# Editing a nanobody against a Bacillota NUDIX hydrolase

An arginine stands among glutamates on one helix of the target, a NUDIX family hydrolase from Bacillota, placing a positive charge on an acidic surface. The binder is a nanobody that meets this region with its three binding loops, CDR1, CDR2 and CDR3. All structures and binding effects here are inferred by computation, not observed in experiments.

Target sequence: MEEMDSKNFEEKTMKRNELFHGNIIDFVVDDVSLPNGKMATRELVFHHGAVAIMAVDDQERMVFVWQFRKPLEKMTLEIPAGKIDPGEEQTPERTAKRELEEETDFQADHWEEVVGMYSTPGFSNEFLTIYWAEQLHKAKHPLAADDDEFLSVVALTLAEAKNEIAKGTICDAKTIYAVTYWELRMLKGR

Starting nanobody: QVQLQESGGGLVQAGGSLRLSCAASERIGRRWKMGWFRQAPGREREFLARIYWSTGDTYYAESVKDRTTISRDNAKNTVYLEMNNLNADDTGIYFCAAVKKGLGGSYSTWEYWGQGTQVTVSS

This is the structural model for those sequences.
């Protein structure tokens, strides 16, 4: 079998049309030259990355957050997650610890990196790092919730989380992955 | 609606220090971050530092990190900026900014801005 040479698959950017330069994302349309010499376009979104946290308490329940997802125009149930702010691309665990506390009021004493993944590589370079966090406890100096904040944090058993997937309440890729990974982890630890 | 008021600007000798404060008109809570920016005449607004309110985490622009400290007083809803070893390039208008972050990685941008306080560094 012949070796695969990536040069035979590369698409060379001939012109980058910058349509939006935001604080968070860049949106461009590239004119590219295909390996066969023909031209095509690519709609691309560039992103600083993200983190998500599988936080499990001492009662074998995982922490989830109810939230409104504007692109979906609906509520979803998801594991806590956050974007990496500019300049923090090299310290995703620091971001994960901060986001867990900010969204759930929990800190954790044990942290593991589970996986890194590209969320939607067909058009975006968003790289998501997912952490496992355990030995949860409330933050030592918790700030009071704002008057207009609703309780959005729930802890679910594995069976309850799987039921939320079946109902479609849990419907995003990272959270579906997290529940599946969690089940595998529990089976292996028996 | 949060209003931000900077204070502590003025004339400072080169080699000296600045100490700025910014009071928020309402309580700053768990998912908030606050920051400091500056703008020299004819230049773009430059990020200096930010602080995450609940955790106390800080981040500094590379150009100033060795001589800059951001801090907060939760009880007073106030963020502070200290910068040492000032030089003429530090002259400008210094702005306080704040935002409440969205859940689950929703995009956020600096929403509230103070009017700014002038800092002038003399030789």
């Amino acid at each position: 079998m012949e070796e695969m040479d990536s040069k035979n698959f590369e698409e060379k950017t001939m012109k980058r049309n910058e349509l939006f330069h935001g604080n968070i994302i860049d949106f461009v349309v590239d004119d590219v030259s295909l390996p066969n010499g023909k031209m095509a376009t690519r709609e691309l979104v560039f992103h600083h990355g993200a983190v998500a946290i599988m936080a499990v308490d001492d009662q074998e329940r995982m922490v989830f957050v109810w939230q409104f997802r504007k692109p979906l125009e609906k509520m979803t149930l998801e594991i806590p997650a956050g974007k990496i702010d500019p300049g923090e691309e090299q310290t995703p665990e620091r971001t994960a610890k901060r986001e867990l506390e900010e969204e759930t009021d929990f800190q954790a004493d044990h942290w593991e990196e589970v996986v890194g993944m590209y969320s939607t590589p067909g058009f975006s370079n968003e790289f998501l790092t997912i952490y496992w966090a355990e030995q949860l406890h409330k933050a030592k100096h918790p700030l009071a919730a704002d008057d207009d904040e609703f309780l959005s944090v729930v802890a679910l058993t594995l069976a309850e989380a799987k039921n939320e997937i079946a109902k479609g309440t849990i419907c995003d890729a990272k959270t579906i992955y997290a529940v599946t990974y969690w089940e595998l982890r529990m089976l292996k630890g028996r | 609606q949060v209003q931000l008021q900077e204070s502590g600007g003025g004339l400072v000798q080169a080699g000296g220090s600045l100490r700025l404060s910014c009071a928020a008109s309402e309580r700053i809570g768990r998912r908030w971050k606050m920051g400091w920016f500056r703008q020299a005449p004819g230049r773009e607004r430059e990020f200096l530092a930010r602080i995450y309110w609940s955790t106390g985490d800080t981040y500094y622009a590379e150009s100033v990190k060795d001589r800059t400290t951001i801090s907060r007083d939760n009880a007073k809803n106030t963020v502070y900026l200290e910068m040492n070893n000032l030089n003429a390039d530090d002259t400008g208008i210094y702005f306080c900014a704040a935002v409440k972050k969205g859940l689950g990685g929703s995009y956020s941008t600096w929403e509230y801005w103070g009017q700014g306080t002038q800092v002038t560094v003399s030789s």

Numbering runs sequentially along each chain, not by an antibody scheme. Every edit is in the binder, and each variant is made from and compared with the parent sequence, the best design so far.

## p.Arg27Tyr/p.Tyr52Arg

Might p.Arg27Tyr/p.Tyr52Arg make the nanobody a weaker binder?

Prediction: Yes, far weaker. In the parent sequence, Arg27 in CDR1 rests against target Ala144, while Tyr52 in CDR2 hydrogen-bonds to target Asp85 and Arg98. The variant cannot be placed reliably. An arginine at 52 might be repelled by target Arg98, though either edit could contribute.

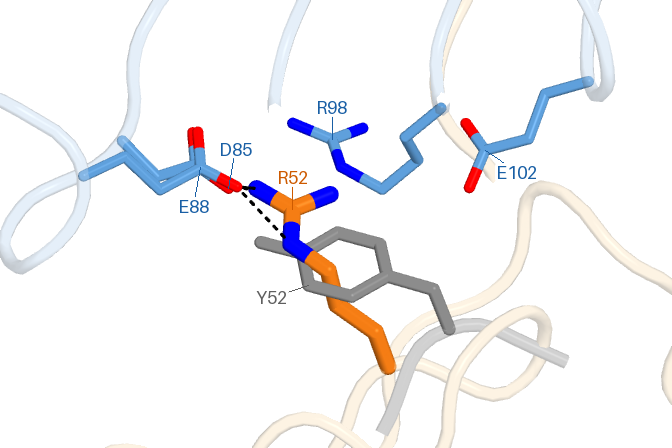
The p.Tyr52Arg site with target Asp85, Glu88, Arg98 and Glu102, showing the old side chain in gray, the new in orange and the target in blue. Throughout, dashed lines are the polar contacts of just the one model drawn; the text counts only contacts that most of the models share.

## p.Asp57Ala/p.Tyr107Ala

How would p.Asp57Ala/p.Tyr107Ala change engagement with the target?

Prediction: It weakens engagement. Asp57 in CDR2 forms salt bridges with target Arg94 and Arg98, which uncharged alanine cannot keep. Tyr107 in CDR3 lies against target Ile24, Ile25, His47 and Lys83, whereas Ala107 makes no lasting contact. The binder also shifts position.

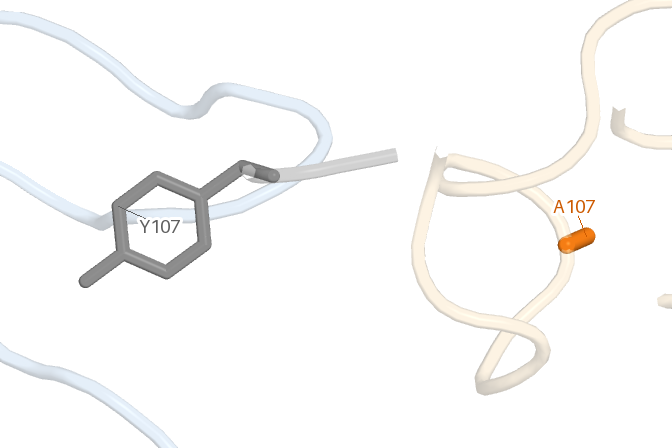
The p.Tyr107Ala site, with the old binder laid onto the new pose and no target residue near enough to draw.

## p.Arg30Lys/p.Thr55His

What does p.Arg30Lys/p.Thr55His do to the interaction?

Prediction: It loosens the interaction. Lys30 in CDR1 pairs with target Asp105, giving up arginine's salt bridge to target Glu149 and hydrogen bond to the target Glu102 backbone. His55 in CDR2 keeps threonine's packing and adds a hydrogen bond to target Glu101, but binder Asp57 stops packing against target Arg98. The new bonds apparently fail to repay these losses.

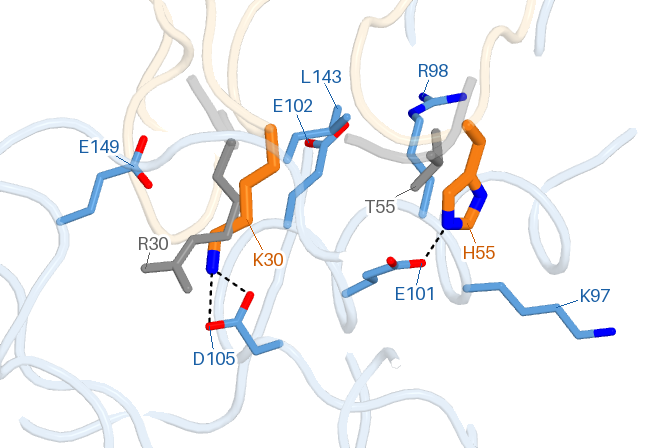
The p.Arg30Lys/p.Thr55His sites with target Arg98, Glu101, Glu102, Asp105 and Glu149.

## p.Ser54Lys/p.Lys100Tyr

How does p.Ser54Lys/p.Lys100Tyr bind compared with the parent sequence?

Prediction: It binds more weakly. Ser54 in CDR2 only grazes the target, and lysine there gains a salt bridge to target Asp105. In CDR3, however, Tyr100 loses lysine's salt bridges to target Asp146 and Glu149. Binder Arg30 and Arg31 also leave target Glu102, perhaps displaced by Lys54, which now contacts it.

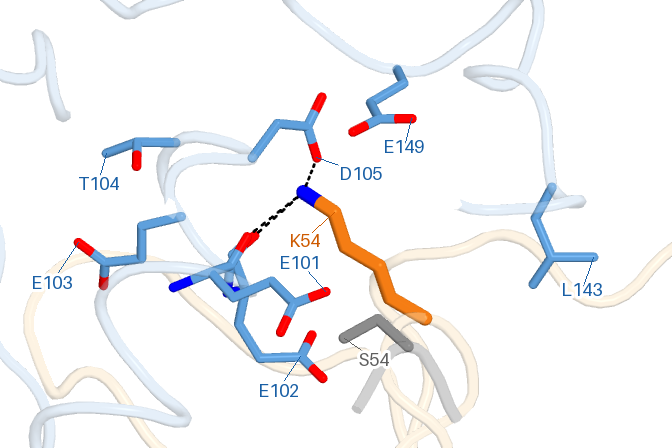
The p.Ser54Lys site with target Glu101, Glu102, Asp105 and Leu143.

## p.Tyr52Leu/p.Leu103Arg

Could you tell me whether p.Tyr52Leu/p.Leu103Arg weakens binding?

Prediction: Yes, greatly. Leu52 still touches target Arg98 but lacks the hydroxyl that bonds to it and to target Asp85. Nearby, binder Arg50 loses its salt bridge to target Glu88. Arg103 in CDR3 keeps leucine's contacts with target Val65 and Gln67, trading target Glu103 for a hydrogen bond to target Ser152. The disrupted CDR2 network is a plausible cause.

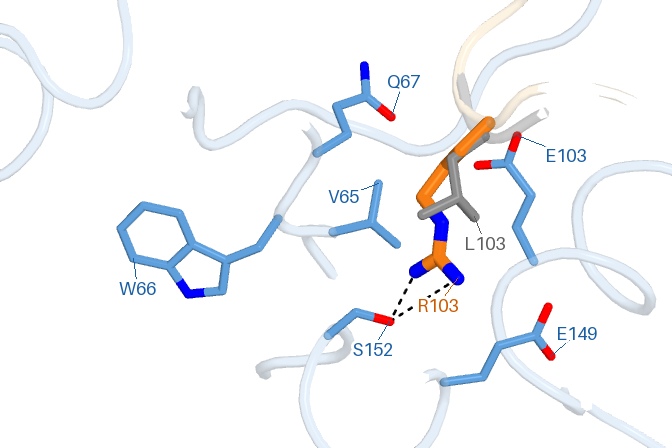
The p.Leu103Arg site with target Val65, Gln67, Glu103 and Ser152.

## p.Lys101Arg/p.Ser106Pro

How would engagement change with p.Lys101Arg/p.Ser106Pro?

Prediction: It weakens sharply. Lys101 in CDR3 bridges target Glu99 and Glu102 close to positive target Arg98, while Ser106 skims target Arg69 and Lys83. No dependable bound arrangement emerges for the variant. Arginine may be too bulky there, or proline may distort the loop.

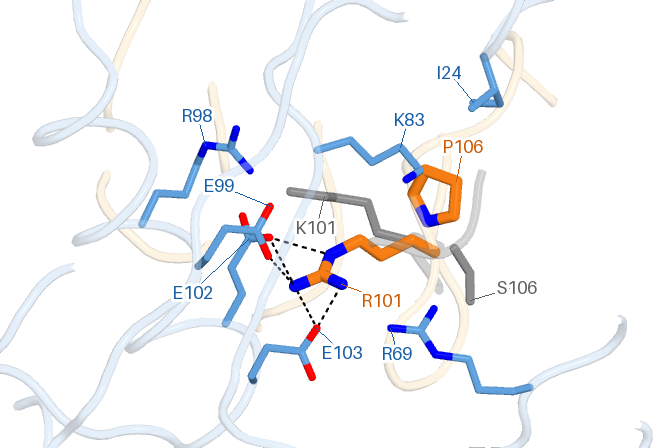
The p.Lys101Arg/p.Ser106Pro sites with target Arg69, Lys83, Arg98, Glu99 and Glu102.

## p.Arg27Lys/p.Tyr59Leu

What happens to the interaction with p.Arg27Lys/p.Tyr59Leu?

Prediction: It loosens. Lys27 only brushes target Ala144, where arginine packs, and Leu59 in CDR2 keeps tyrosine's contact with target Gly87. The clearer change is indirect: binder Arg30 loses target Glu102 and Glu149, suggesting that CDR1 is unsettled.

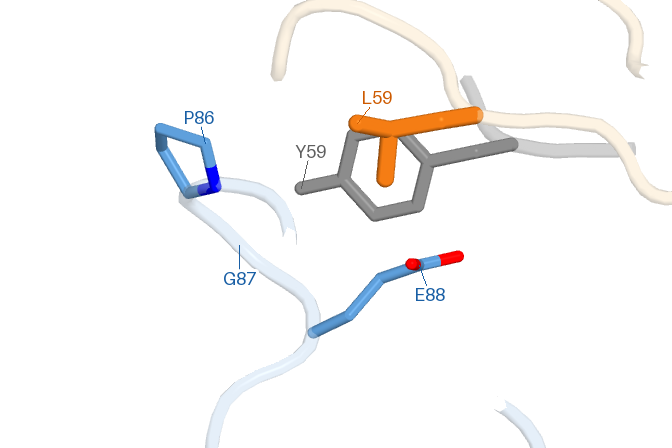
The p.Tyr59Leu site with target Pro86, Gly87 and Glu88.

## p.Arg27Lys/p.Lys33Asn

How does p.Arg27Lys/p.Lys33Asn compare with the parent sequence?

Prediction: It binds less tightly. Lys27 keeps the contact with target Ala144 this time, but neutral Asn33 in CDR1 loses lysine's salt bridge to target Asp85. Binder Arg50 and Lys100 also lose their pairings with target Glu88 and Glu149, respectively. Reduced charge pairing could explain the decline.

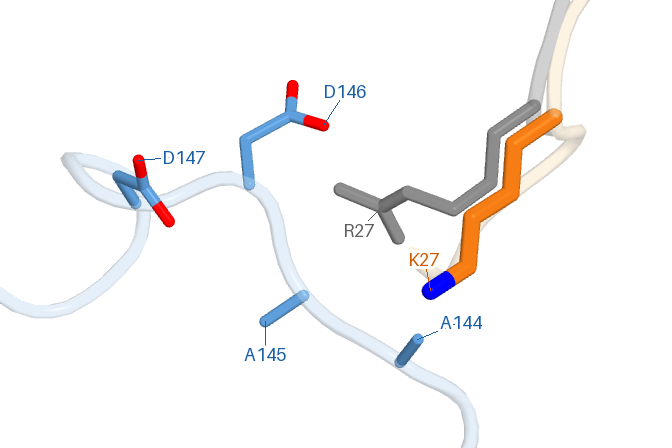
The p.Arg27Lys site with target Ala144, Ala145, Asp146 and Asp147.

## p.Ser54Phe/p.Tyr107Ala

Would p.Ser54Phe/p.Tyr107Ala make this a weaker binder?

Prediction: Not weaker; stronger, in fact. Where serine hardly reaches, Phe54 lies against target Glu101, Glu102, His141, Leu143 and Ala144. Ala107 again gives up tyrosine's contacts. The binder shifts, and its Arg30 swaps a salt bridge with target Glu149 for one with target Asp147.

The ring probably helps by covering nonpolar surface, although neither edit is tested alone. Because p.Tyr107Ala is tolerated here, its earlier partner p.Asp57Ala looks the likelier liability. Both new residues are carried forward in the parent sequence.

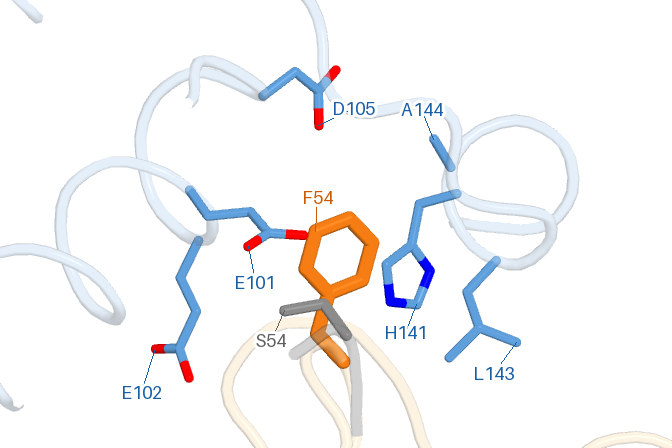
The p.Ser54Phe site with target Glu101, Glu102, His141, Leu143 and Ala144.

## p.Thr55Ser/p.Asp57Thr

How would p.Thr55Ser/p.Asp57Thr affect engagement?

Prediction: It weakens engagement. Serine lacks threonine's methyl group, and packing against target Arg98 and Glu101 fades. Thr57 removes a like-charge encounter with target Glu88, but also the salt bridges to target Arg94 and Arg98. Those attractions seem to matter more than the repulsion.

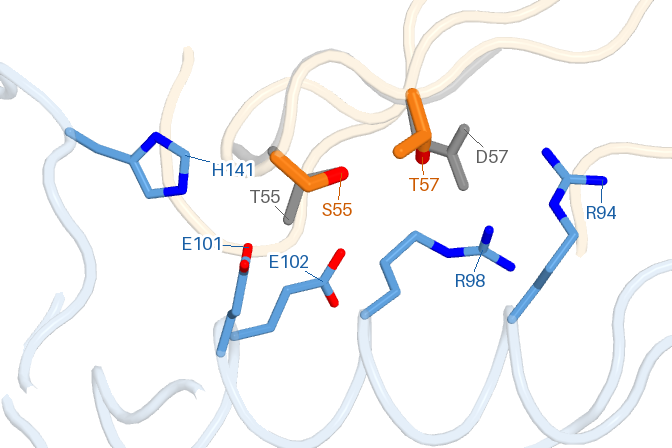
The p.Thr55Ser/p.Asp57Thr sites with target Arg94, Arg98, Glu101 and His141.

## p.Arg31Phe/p.Gly105Thr

What does p.Arg31Phe/p.Gly105Thr do to the interaction?

Prediction: It loosens it severely. In the parent sequence, Arg31 in CDR1 pairs with target Glu103 and Glu149, and Gly105 in CDR3 just reaches target Pro86. The variant's position is uncertain. Phenylalanine offers these acids no charge, and threonine may restrict a loop that needs glycine's flexibility.

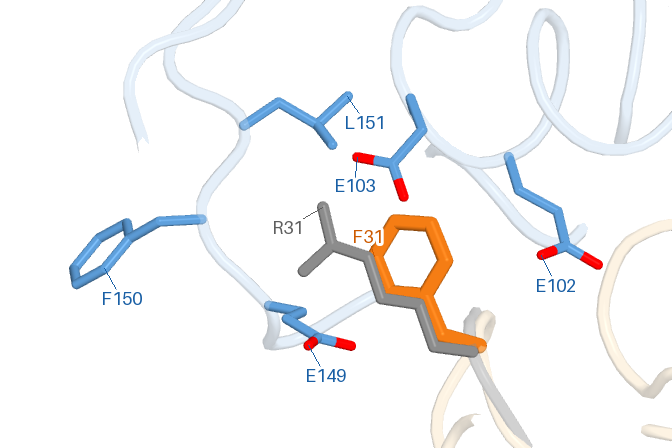
The p.Arg31Phe site, laid onto the earlier design's pose, with target Glu102, Glu103, Glu149 and Leu151.

## p.Tyr52Ile/p.Asp57Ile

How tightly does p.Tyr52Ile/p.Asp57Ile bind relative to the parent sequence?

Prediction: Much more weakly. Tyr52 hydrogen-bonds to target Asp85, Glu88 and Arg98, and Asp57 pairs with target Arg94 and Arg98. Isoleucine side chains can do neither, which may be why no convincing complex forms in the model.

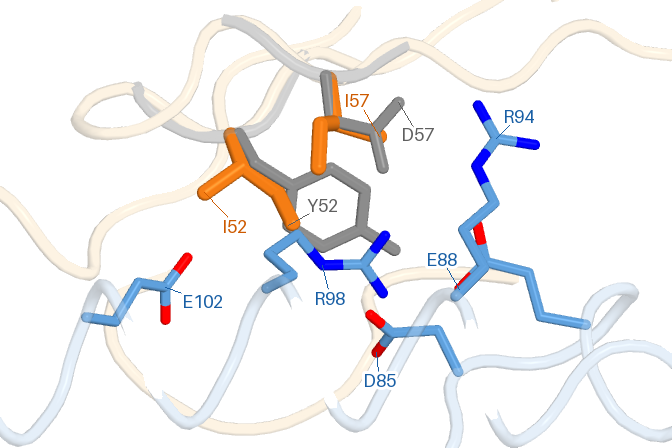
The p.Tyr52Ile/p.Asp57Ile sites, laid onto the earlier design's pose, with target Asp85, Glu88, Arg94 and Arg98.

## p.Arg31Thr/p.Thr58Gly

I wonder, does p.Arg31Thr/p.Thr58Gly give a weaker binder?

Prediction: Yes, a far weaker one. Threonine is too short and uncharged to replace Arg31's salt bridges to target Glu103 and Glu149. Thr58 in CDR2 bonds to target Arg94 through its backbone, which glycine could keep but might make too mobile. These explanations are tentative, since the variant cannot be positioned with confidence.

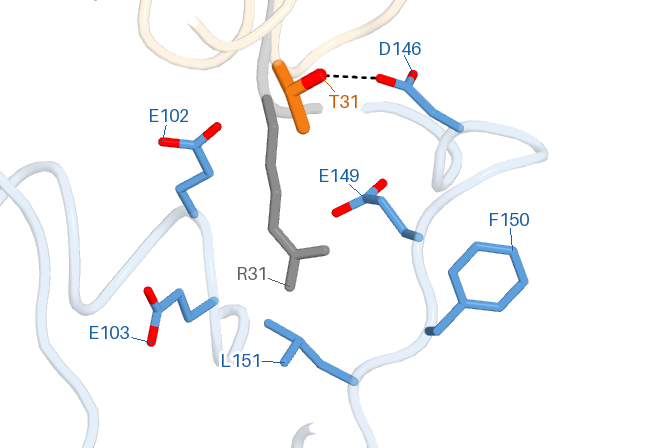
The p.Arg31Thr site with target Glu102, Glu103, Asp146 and Glu149.

## p.Asp57Asn/p.Lys100Arg

How would p.Asp57Asn/p.Lys100Arg alter engagement?

Prediction: It weakens engagement greatly. Asparagine keeps aspartate's size but removes the charge facing target Arg94 and Arg98. Arg100 keeps the charge that lysine presents to target Glu149, in a bulkier form. With no trustworthy bound structure the cause stays open, though lost charge fits the other variants at 57.

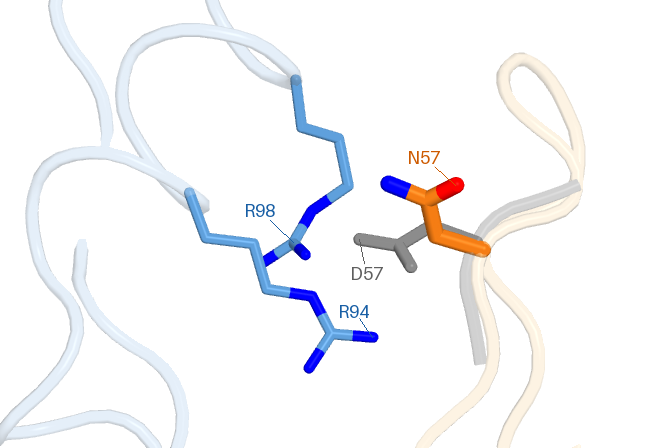
The p.Asp57Asn site, laid onto the earlier design's pose, with target Arg94 and Arg98.

## p.Thr109Leu/p.Trp110Gln

What effect does p.Thr109Leu/p.Trp110Gln have on the interaction?

Prediction: It tightens the interaction. Thr109 in CDR3 contacts target Asn23, whereas Leu109 packs against target Phe20, a natural partner for a hydrophobic side chain. Neither tryptophan nor glutamine at 110 holds a steady contact. Binder Lys101 also regains salt bridges to target Glu99 and Glu102, despite nearing target Arg98.

The gain could come from leucine's packing, from a resettled loop, or both. The two edits are carried forward in the parent sequence.

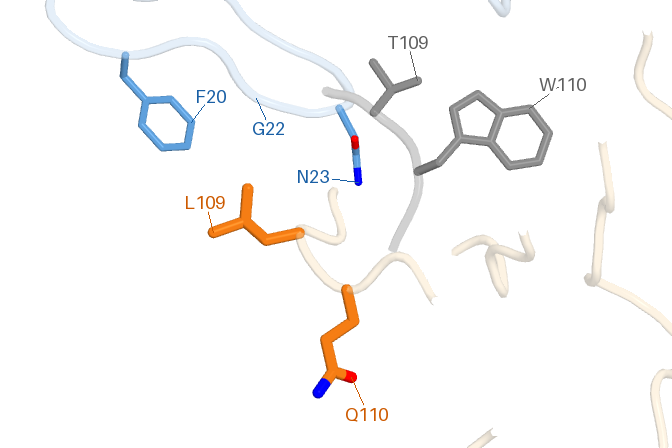
The p.Thr109Leu/p.Trp110Gln sites, with the old binder laid onto the new pose, beside target Phe20, Gly22 and Asn23.

## p.Arg31His/p.Gly105Leu

How does p.Arg31His/p.Gly105Leu bind compared with the parent sequence?

Prediction: It binds far more weakly. Histidine, shorter and mostly neutral, is a poor substitute in Arg31's salt bridge to target Glu149. Gly105 lightly touches target Ala81, Gly82 and Lys83, among others, and leucine may not fit there. The variant's placement is unreliable, so neither explanation can be confirmed.

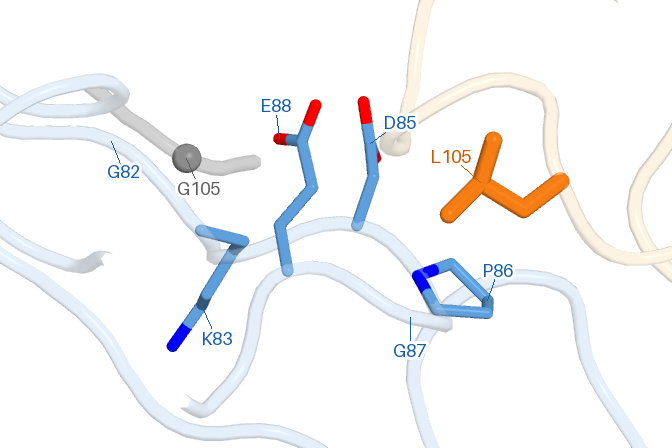
The p.Gly105Leu site, laid onto the earlier design's pose, with target Gly82, Lys83, Asp85 and Pro86.

## p.Leu103Asp/p.Gly104Ser

Might p.Leu103Asp/p.Gly104Ser weaken the binder?

Prediction: Yes, it is weaker. Leu103 packs against target Val65, Gln67 and Glu103, while aspartate only grazes target Gln67. Ser104 retains glycine's backbone bonds to target Arg69 and Glu103 and adds hydrogen bonds to target Glu103 and the Ala81 backbone. Binder Arg31 also changes acidic partners. Lost hydrophobic packing plausibly outweighs the added polar contacts.

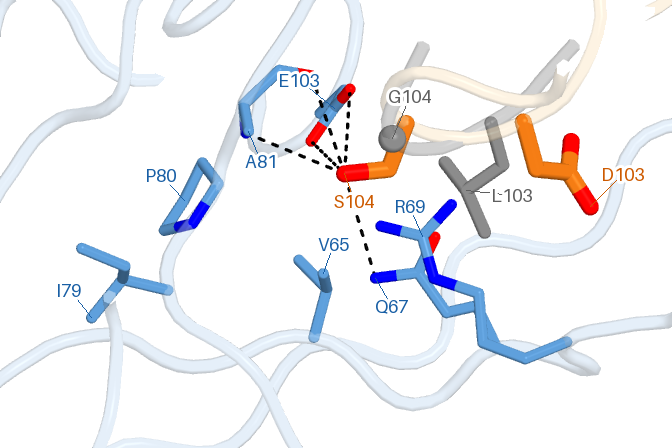
The p.Leu103Asp/p.Gly104Ser sites with target Val65, Gln67, Arg69, Ala81 and Glu103.

## The resulting design

The best design overall carries p.Ser54Phe/p.Tyr107Ala/p.Thr109Leu/p.Trp110Gln. It is predicted to bind far better than the starting nanobody, and its interface is modelled with confidence.

Final nanobody: QVQLQESGGGLVQAGGSLRLSCAASERIGRRWKMGWFRQAPGREREFLARIYWFTGDTYYAESVKDRTTISRDNAKNTVYLEMNNLNADDTGIYFCAAVKKGLGGSASLQEYWGQGTQVTVSS

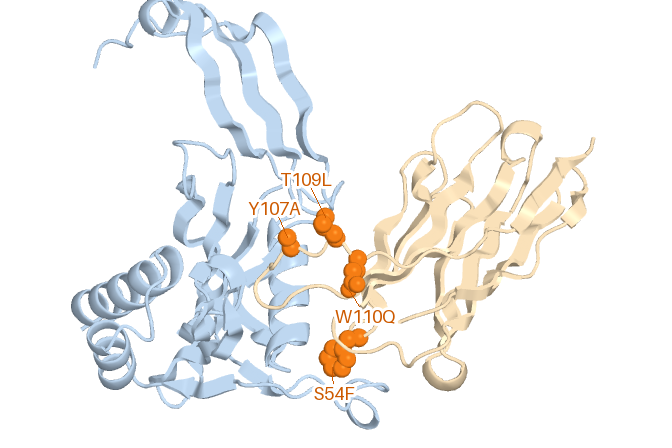
The whole final complex, with the target pale blue, the binder pale orange and side chains that differ from the start as orange spheres.

## What does this target want from a binder?

The predictions favor a polar core matched to the target's charges. Binder Asp57 supplies a negative charge for target Arg94 and Arg98, and Tyr52 supplies a ring and hydroxyl for target Asp85 and Arg98, with Thr55 packing alongside. Positive binder residues meet the surrounding target acids: Arg30 meets Asp105 and Asp147, Arg31 meets Glu149, Lys33 meets Asp85, Arg50 meets Glu88, and Lys101 meets Glu99 and Glu102.

Around that core, they favor hydrophobic side chains: binder Phe54 against target Leu143 and Ala144, Leu103 against target Val65 and Gln67, and Leu109 against target Phe20. Large aromatics at binder positions 107 and 110 appear dispensable.

They disfavor neutralizing binder positions 31 or 57, replacing Tyr52, putting a charge at 103 or enlarging Gly105, and even swaps between lysine and arginine appear only in variants that lose ground. Since every variant combines two edits, these preferences are inferences, best supported where different variants agree.